Substitutions in a minibinder against a Rhodopseudomonas DNA polymerase beta-like region

The target is the DNA polymerase beta-like region from Rhodopseudomonas: MHDAVADIADDVRLREAVRRLVTAAPVEEIILFGSRARGDHTEDSDFDLCVILNDDIAPGVFTPASLWEPISDLGLPIQIVPIRRSRFEAARHDRGSISHQIAHDGRVIY

The starting binder, which serves as the first reference, is: SDEELEALLEMLRREIIEAYRKGIPQNWELILKAFAENEGLDSSDYERLKDRFEELVEEVEEEMEEEQ

Backbone model:
């Protein structure tokens, strides 16, 4: 059972992470996925965030490391997965793809 | 093409180096799949990428250990 105070602190930090990501990149959508979205996580589980980016951005401009930098001091274990919109839509119905996993167990948070 | 694969590996090399230096928590399986998906790789090209990626991680780890 999660401590209600700790859950509020995580939510505050997660909201701030979203705000910073949206400021740092042309974000269309952010989806929480993985164990935190399913509810089967542990205290040590990452917050897996899919960051869906506008297609006008060249590949390699916004990477997990570059998007980590503005949120690195929040104290939350965040794993960032940036995907361009067209690639997400093309793959979301392919059972072997990461986009399919995100579409099925994810929860839109932005 | 082989040129596209090499360009992707170079982006991944930079990502691995940054993660090592900054202590960024990484699930490399997720990262690799995301990079492959952003490039539209099919499954055979993904397997080629995956094999090359495993070698790349070892190379970078050795290089970073030598810097210490």
């Amino acid at each position: 059972m999660h401590d209600a105070v700790a859950d509020i602190a995580d939510d505050v930090r997660l909201r701030e992470a979203v705000r910073r990501l949206v400021t740092a990149a042309p974000v269309e959508e952010i989806i929480l996925f993985g164990s935190r979205a399913r509810g089967d996580h542990t205290e040590d589980s990452d917050f897996d965030l899919c960051v869906i980016l506008n297609d006008d951005i060249a590949p390699g401009v916004f990477t997990p490391a570059s998007l980590w930098e503005p949120i690195s001091d929040l104290g939350l274990p965040i794993q960032i997965v940036p995907i361009r919109r067209s690639r997400f839509e093309a793959a979301r119905h392919d059972r072997g793809s990461i986009s399919h996993q995100i579409a099925h167990d994810g929860r839109v948070i932005y | 093409s082989d040129e596209e694969l090499e360009a992707l590996l170079e982006m991944l090399r930079r990502e691995i180096i940054e993660a090592y230096r900054k202590g960024i928590p990484q699930n490399w399986e997720l990262i690799l799949k995301a990079f492959a998906e952003n490039e539209g790789l099919d499954s055979s090209d993904y397997e080629r990428l995956k094999d090359r990626f495993e070698e790349l991680v070892e190379e970078v780890e050795e290089e970073m250990e030598e810097e210490q």

All structures and binding outcomes described here are computational predictions, and none is an experimental measurement.

The first design makes the substitution E15->D in the binder's first helix. E15 hydrogen-bonds to target T63 and the backbone of A65, and rests against P64 and A65. The predicted result of E15->D is poorer binding, with no reliable placement of the binder. Aspartate keeps the charge but is shorter, and may reach these partners less easily in this particular background.

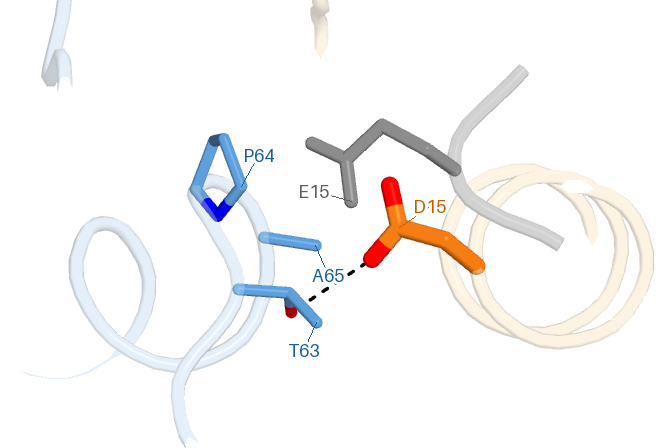
E15->D beside target T63, P64 and A65, with the old side chain in gray, the new one in orange and target residues in blue. Throughout, dashed lines are the polar contacts of just the one model drawn; the description keeps to bonds found in a majority of the models.

The next design combines N38->K + E39->N in the second helix. N38 hydrogen-bonds to the backbone of target P82 and R84, and its own backbone bonds to R84 and R87, while E39 only grazes P59 and R87. The complex with this variant is predicted to be far weaker than with the reference, and its geometry is uncertain. Placing a lysine near these arginines while removing an acid plausibly creates repulsion.

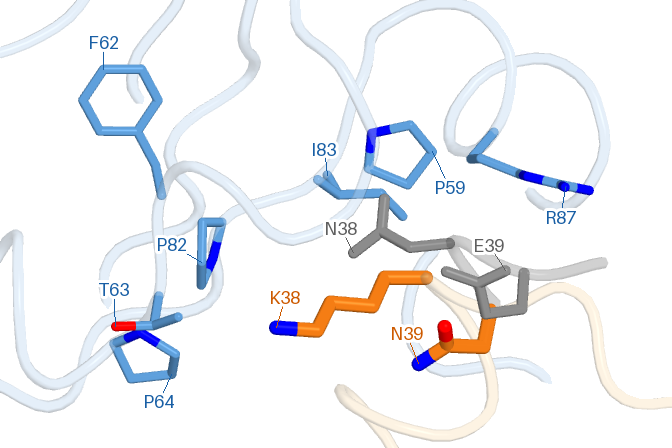
N38->K + E39->N near target P59, P82, I83 and R87.

In E15->R + E18->L + L30->V, the binder exchanges the glutamate that bonds to target T63 and A65, another that lies against A65, and a leucine that contacts target F33 and I98. Carrying these substitutions, it is expected to bind far worse than the reference. No dependable pose emerges, so altered hydrogen bonding at position 15 and reduced nonpolar contact at position 30 remain only possible causes.

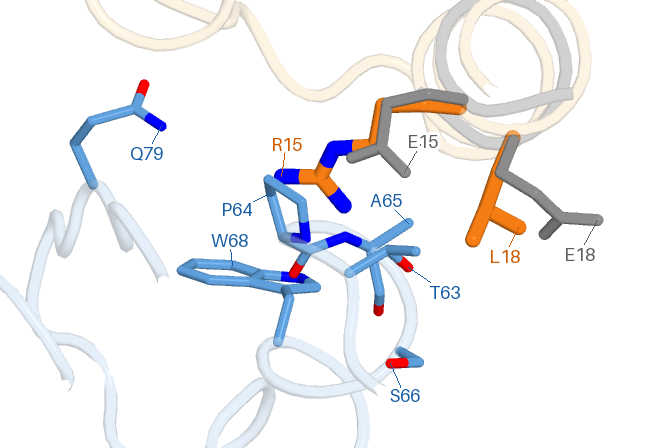
E15->R + E18->L laid onto the reference pose, near target T63, P64, A65 and S66.

The design K22->Q + K33->T + A34->H alters both helices. Binder K22 forms a salt bridge with target E69, binder K33 lies against target I98, and A34 sits at the edge of contact with V81, P82 and I98. The predicted outcome is much poorer binding, without a trustworthy model of the complex. Histidine may be too large for the space at position 34, although the other substitutions could contribute.

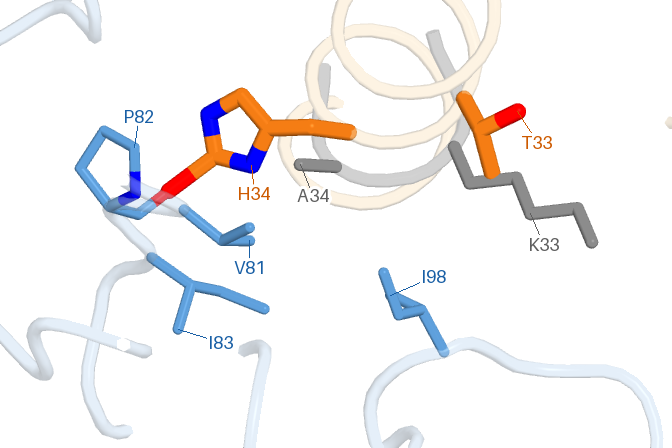
A34->H + K33->T near target V81, P82, I83 and I98.

Next comes P25->Y + E37->K + N38->L. P25, in the loop between the helices, brushes target W68 and Q79. E37 contacts A91 and hydrogen-bonds along S97 to S99, and N38 bonds around P82, R84 and R87. The modelled complex is much less tight than that of the reference, and the binder's position is unresolved. A likely explanation is that lysine and leucine cannot accept the hydrogen bonds that the original side chains can.

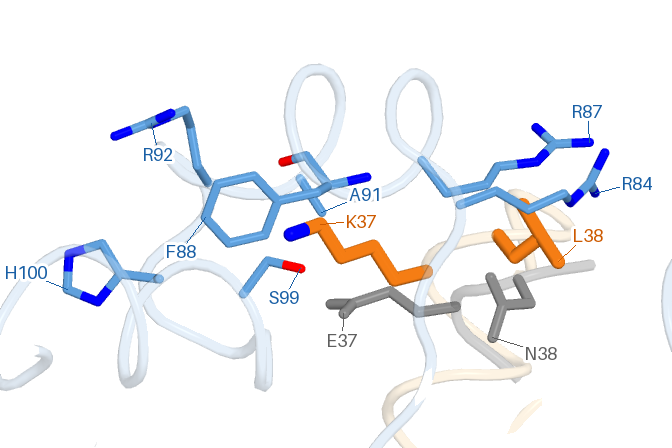
E37->K + N38->L laid onto the reference pose, near target R84, R87, A91 and S99.

The single substitution M11->F concerns a first-helix residue that only skims target P59 and G60. With F11, the binder is predicted to bind worse than the reference and has no well-defined pose. A rigid ring may fit this edge less readily than a flexible methionine, but such marginal contacts do little to explain the result.

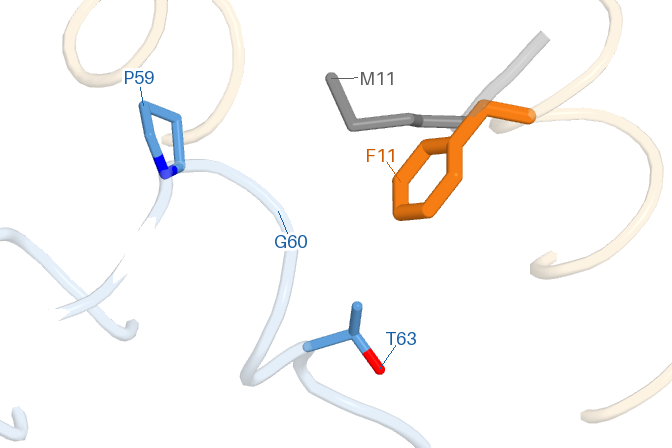
M11->F near target P59, G60 and T63.

The pair E15->N + F35->L changes residues that both lie against target P64, with E15 also bonding to T63 and A65. The prediction for this pair is poorer binding, and the binder cannot be placed with confidence. Both side chains become smaller and one loses its charge, which may loosen the fit around P64.

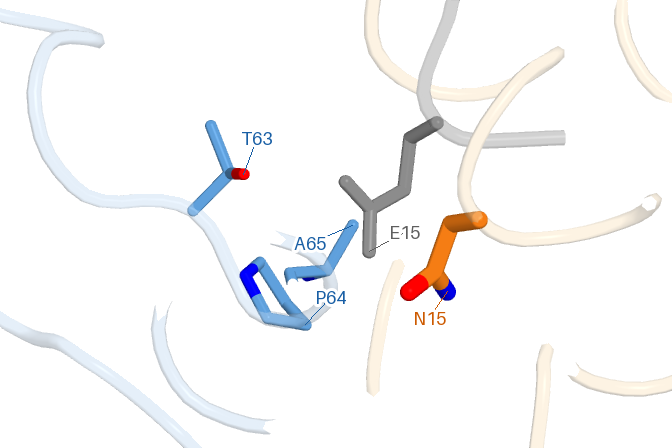
E15->N near target T63, P64 and A65.

The substitution E37->D shortens a second-helix acid that contacts target A91, S97 and I98, bonding to the S97 and S99 side chains and the I98 and S99 backbone. The complex with this variant is predicted to be far tighter, and it becomes the reference. D37 keeps the contact with A91 and the bonds to S99, but gives up S97 and I98. Binder A34 now settles against target V81 and I83, while E15 loses its packing against A65 and F35 leaves P64. The shorter acid may let the helix sit closer to the target strand, so that fit matters more than the number of bonds.

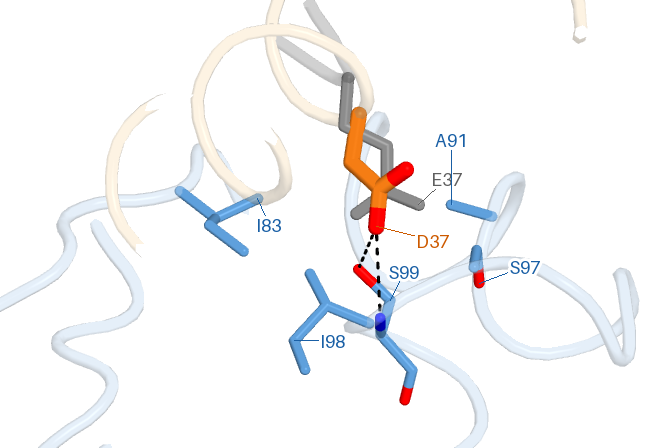
E37->D near target I83, A91, S97, I98 and S99.

The design E18->K + L30->M replaces a glutamate lying against target A65, close to the like charge of E69, and a leucine now contacting target F33, V81 and I98. Carrying both, the binder is expected to bind about as well as the reference, which is retained. K18 still meets A65, and M30 keeps the leucine's partners while reaching D48. The backbone of binder P25 gains a bond to Q79, but Q26 and I31 lose their hold on Q79, and the N38 backbone loses its bond to R84. These gains and losses may cancel.

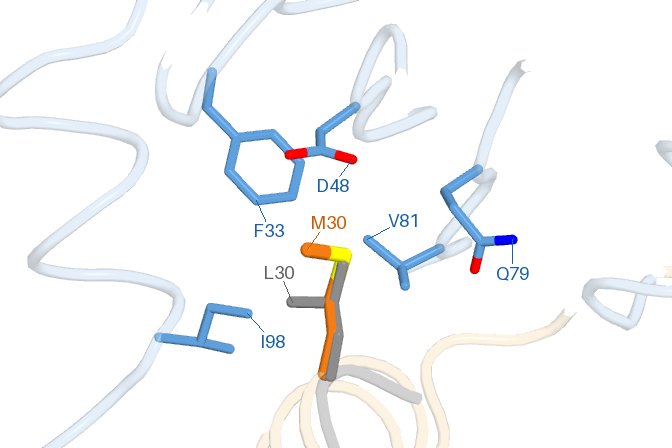
L30->M near target F33, D48, Q79, V81 and I98.

In L30->Y + K33->R + N38->W, three second-helix residues grow. L30 contacts target F33, V81 and I98, binder K33 contacts I98, and N38 lies against I83 while bonding to R84 and R87. The computed outcome is much poorer binding, with no credible pose. Tryptophan probably fits badly in the polar site of N38, though the tyrosine could also crowd the interface.

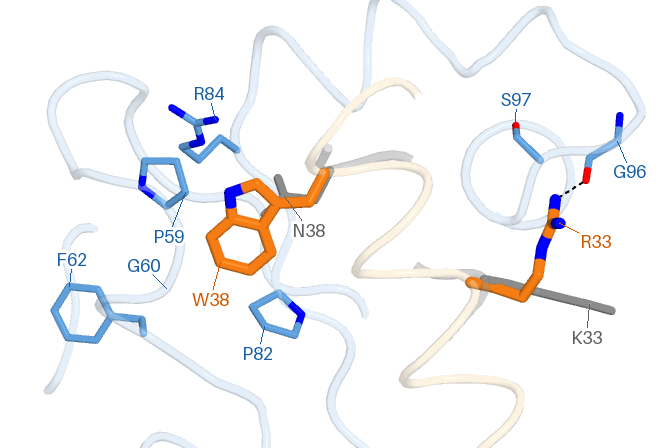
N38->W + K33->R near target P59, F62, P82, R84 and S97.

The following design is K22->R + A34->L + D37->S. K22 pairs with target E69, A34 fits against V81 and I83, and D37 touches A91 and bonds to S99. This complex is predicted to be far weaker than the reference complex, and its arrangement is uncertain. Arginine preserves the charge at position 22, so crowding by leucine and loss of the acid at position 37 are the likelier causes.

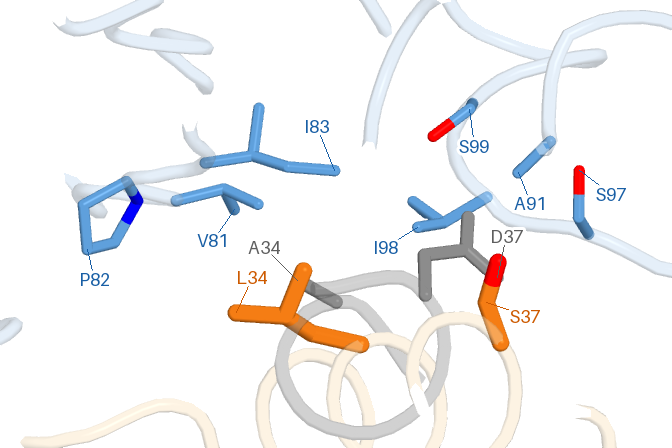
A34->L + D37->S near target V81, I83, A91 and S99.

The combination I31->A + A34->V + N38->Y runs along one face of the second helix, where I31 contacts target P64 and Q79, A34 contacts V81 and I83, and N38 engages I83, R84 and R87. With these substitutions, the binder is expected to bind far worse than the reference and adopts no convincing pose. Enlarging positions 34 and 38 may again push the helix off the strand, while alanine removes nonpolar surface at position 31.

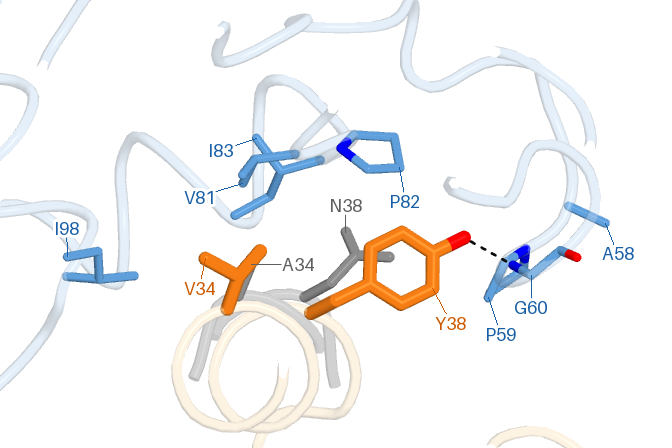
N38->Y + A34->V near target P59, V81, P82, I83 and I98.

The design E15->D + P25->F + G40->L changes the glutamate engaging target T63, P64 and A65, along with loop residues that only graze Q79 and R87, respectively. The prediction is poorer binding, so the reference stands. D15 retains just a faint contact with T63, F25 remains marginal at Q79, and L40 lies against R87. Binder E18 gains a bond to T63, while the N38 backbone loses its bond to R84. The new contacts apparently fail to compensate for those lost.

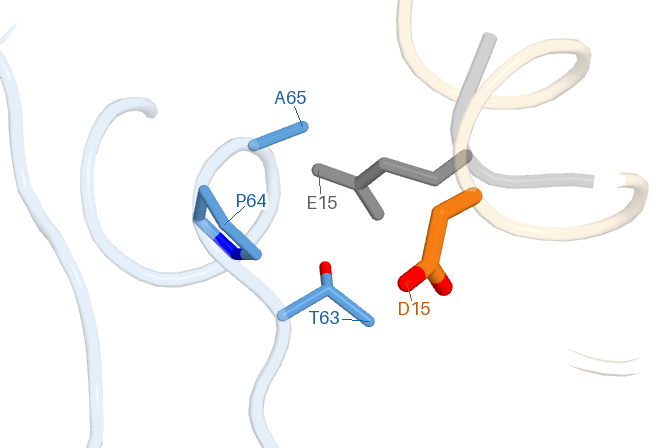
E15->D near target T63, P64 and A65.

The pair I31->V + N38->D trims the isoleucine contacting target P64 and Q79, and charges the asparagine beside I83, R84 and R87. The resulting complex is predicted to be tighter, and this design becomes the reference. D38 keeps the asparagine's contacts and adds a salt bridge to R84. V31 holds P64 but releases Q79, and binder E15 regains its packing against A65. Adding a complementary charge without adding bulk is the probable benefit, although the valine's share is not isolated.

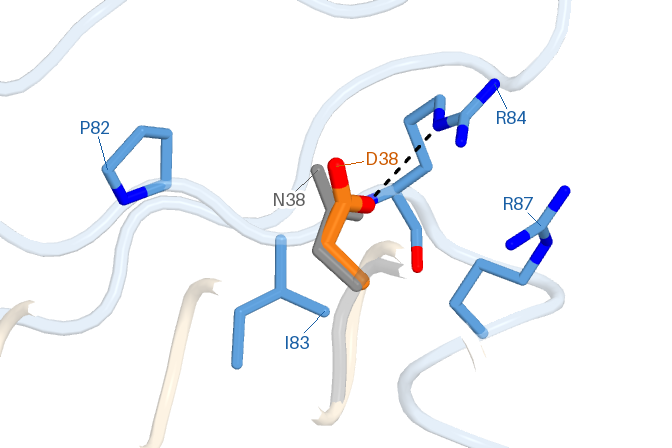
N38->D near target P82, I83, R84 and R87.

The design K22->L + I24->W + P25->K reworks the end of the first helix and the adjoining loop. K22 forms the salt bridge with target E69, I24 rests on A65 and W68, and P25 scarcely meets Q79. Carrying all three, the binder is predicted to bind better than the reference and replaces it. L22 trades the salt bridge for packing against A65, W68 and E69. W24 spreads across P64, A65, W68, Q79 and I80 and hydrogen-bonds to the I78 backbone, while the K25 backbone bonds to Q79. Burial of this larger surface plausibly outweighs the loss of the salt bridge and of the bonds from E15 to T63 and Q26 to Q79, though no single substitution can be credited.

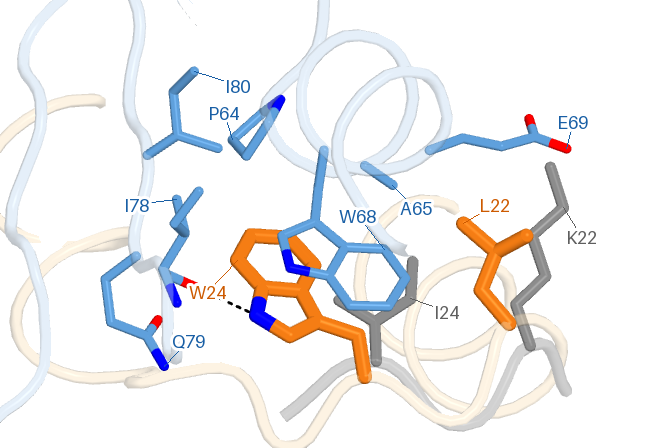
I24->W + K22->L near target P64, A65, W68, E69, I78, Q79 and I80.

In E15->D + E18->L, E15 lies against target P64 and A65 and bonds to the A65 backbone, while E18 contacts A65 near E69. Predicted binding is essentially unaffected, and the reference is kept. D15 preserves the glutamate's contacts and also touches and bonds to T63. L18 meets A65 and S66, and binder M11 now lies against target P59. Aspartate can therefore reach this site, suggesting that its earlier cost depends on the surrounding residues.

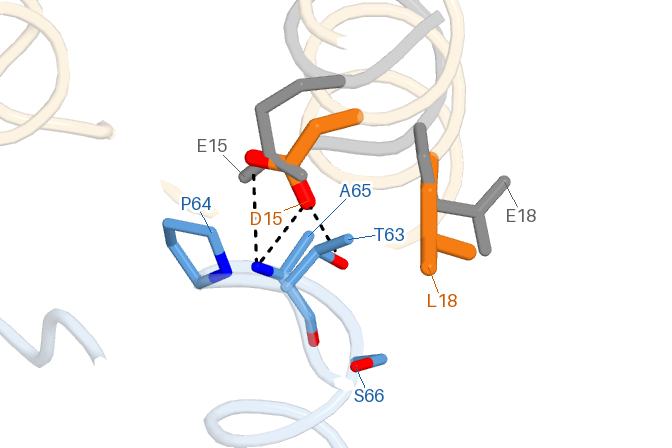
E15->D + E18->L near target T63, P64, A65 and S66.

The best design overall carries K22->L + I24->W + P25->K + I31->V + E37->D + N38->D. It is predicted to bind far better than the starting binder, with a confidently modelled interface, and its sequence is: SDEELEALLEMLRREIIEAYRLGWKQNWELVLKAFADDEGLDSSDYERLKDRFEELVEEVEEEMEEEQ

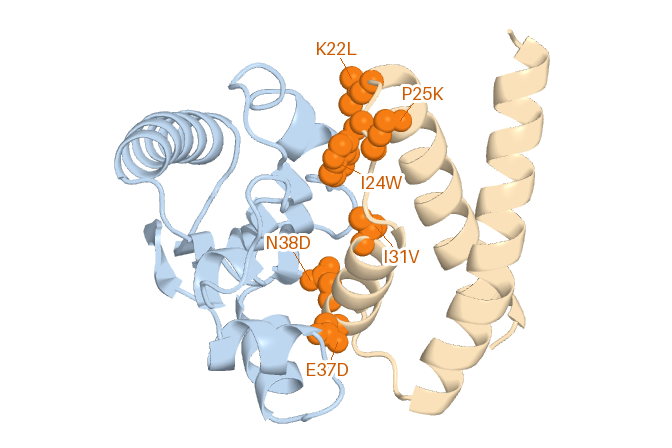
The whole final complex, with the target in pale blue, the binder in pale orange and the side chains that differ from the start as orange spheres.

For this target, the predictions favor short acids on the binder's second helix: D37 bonding to target S99, and D38 pairing with R84 beside R87. Alanine suits position 34, against V81 and I83, and moderate nonpolar side chains suit position 30, against target F33, V81 and I98, and position 31, against P64. The surface around target A65 and W68 is well served by leucine at binder position 22 and tryptophan at 24, with the loop backbone at 25 and 27 bonding to Q79. Glutamate is the safer choice at position 15, where it bonds to the A65 backbone, while position 18 appears more tolerant.

The predictions disfavor phenylalanine at position 11, anything larger than alanine at 34, loss of the acid at 37, and basic or bulky residues at 38. Apart from the first, these cautions rest on combined substitutions without reliable poses, and so remain inferences.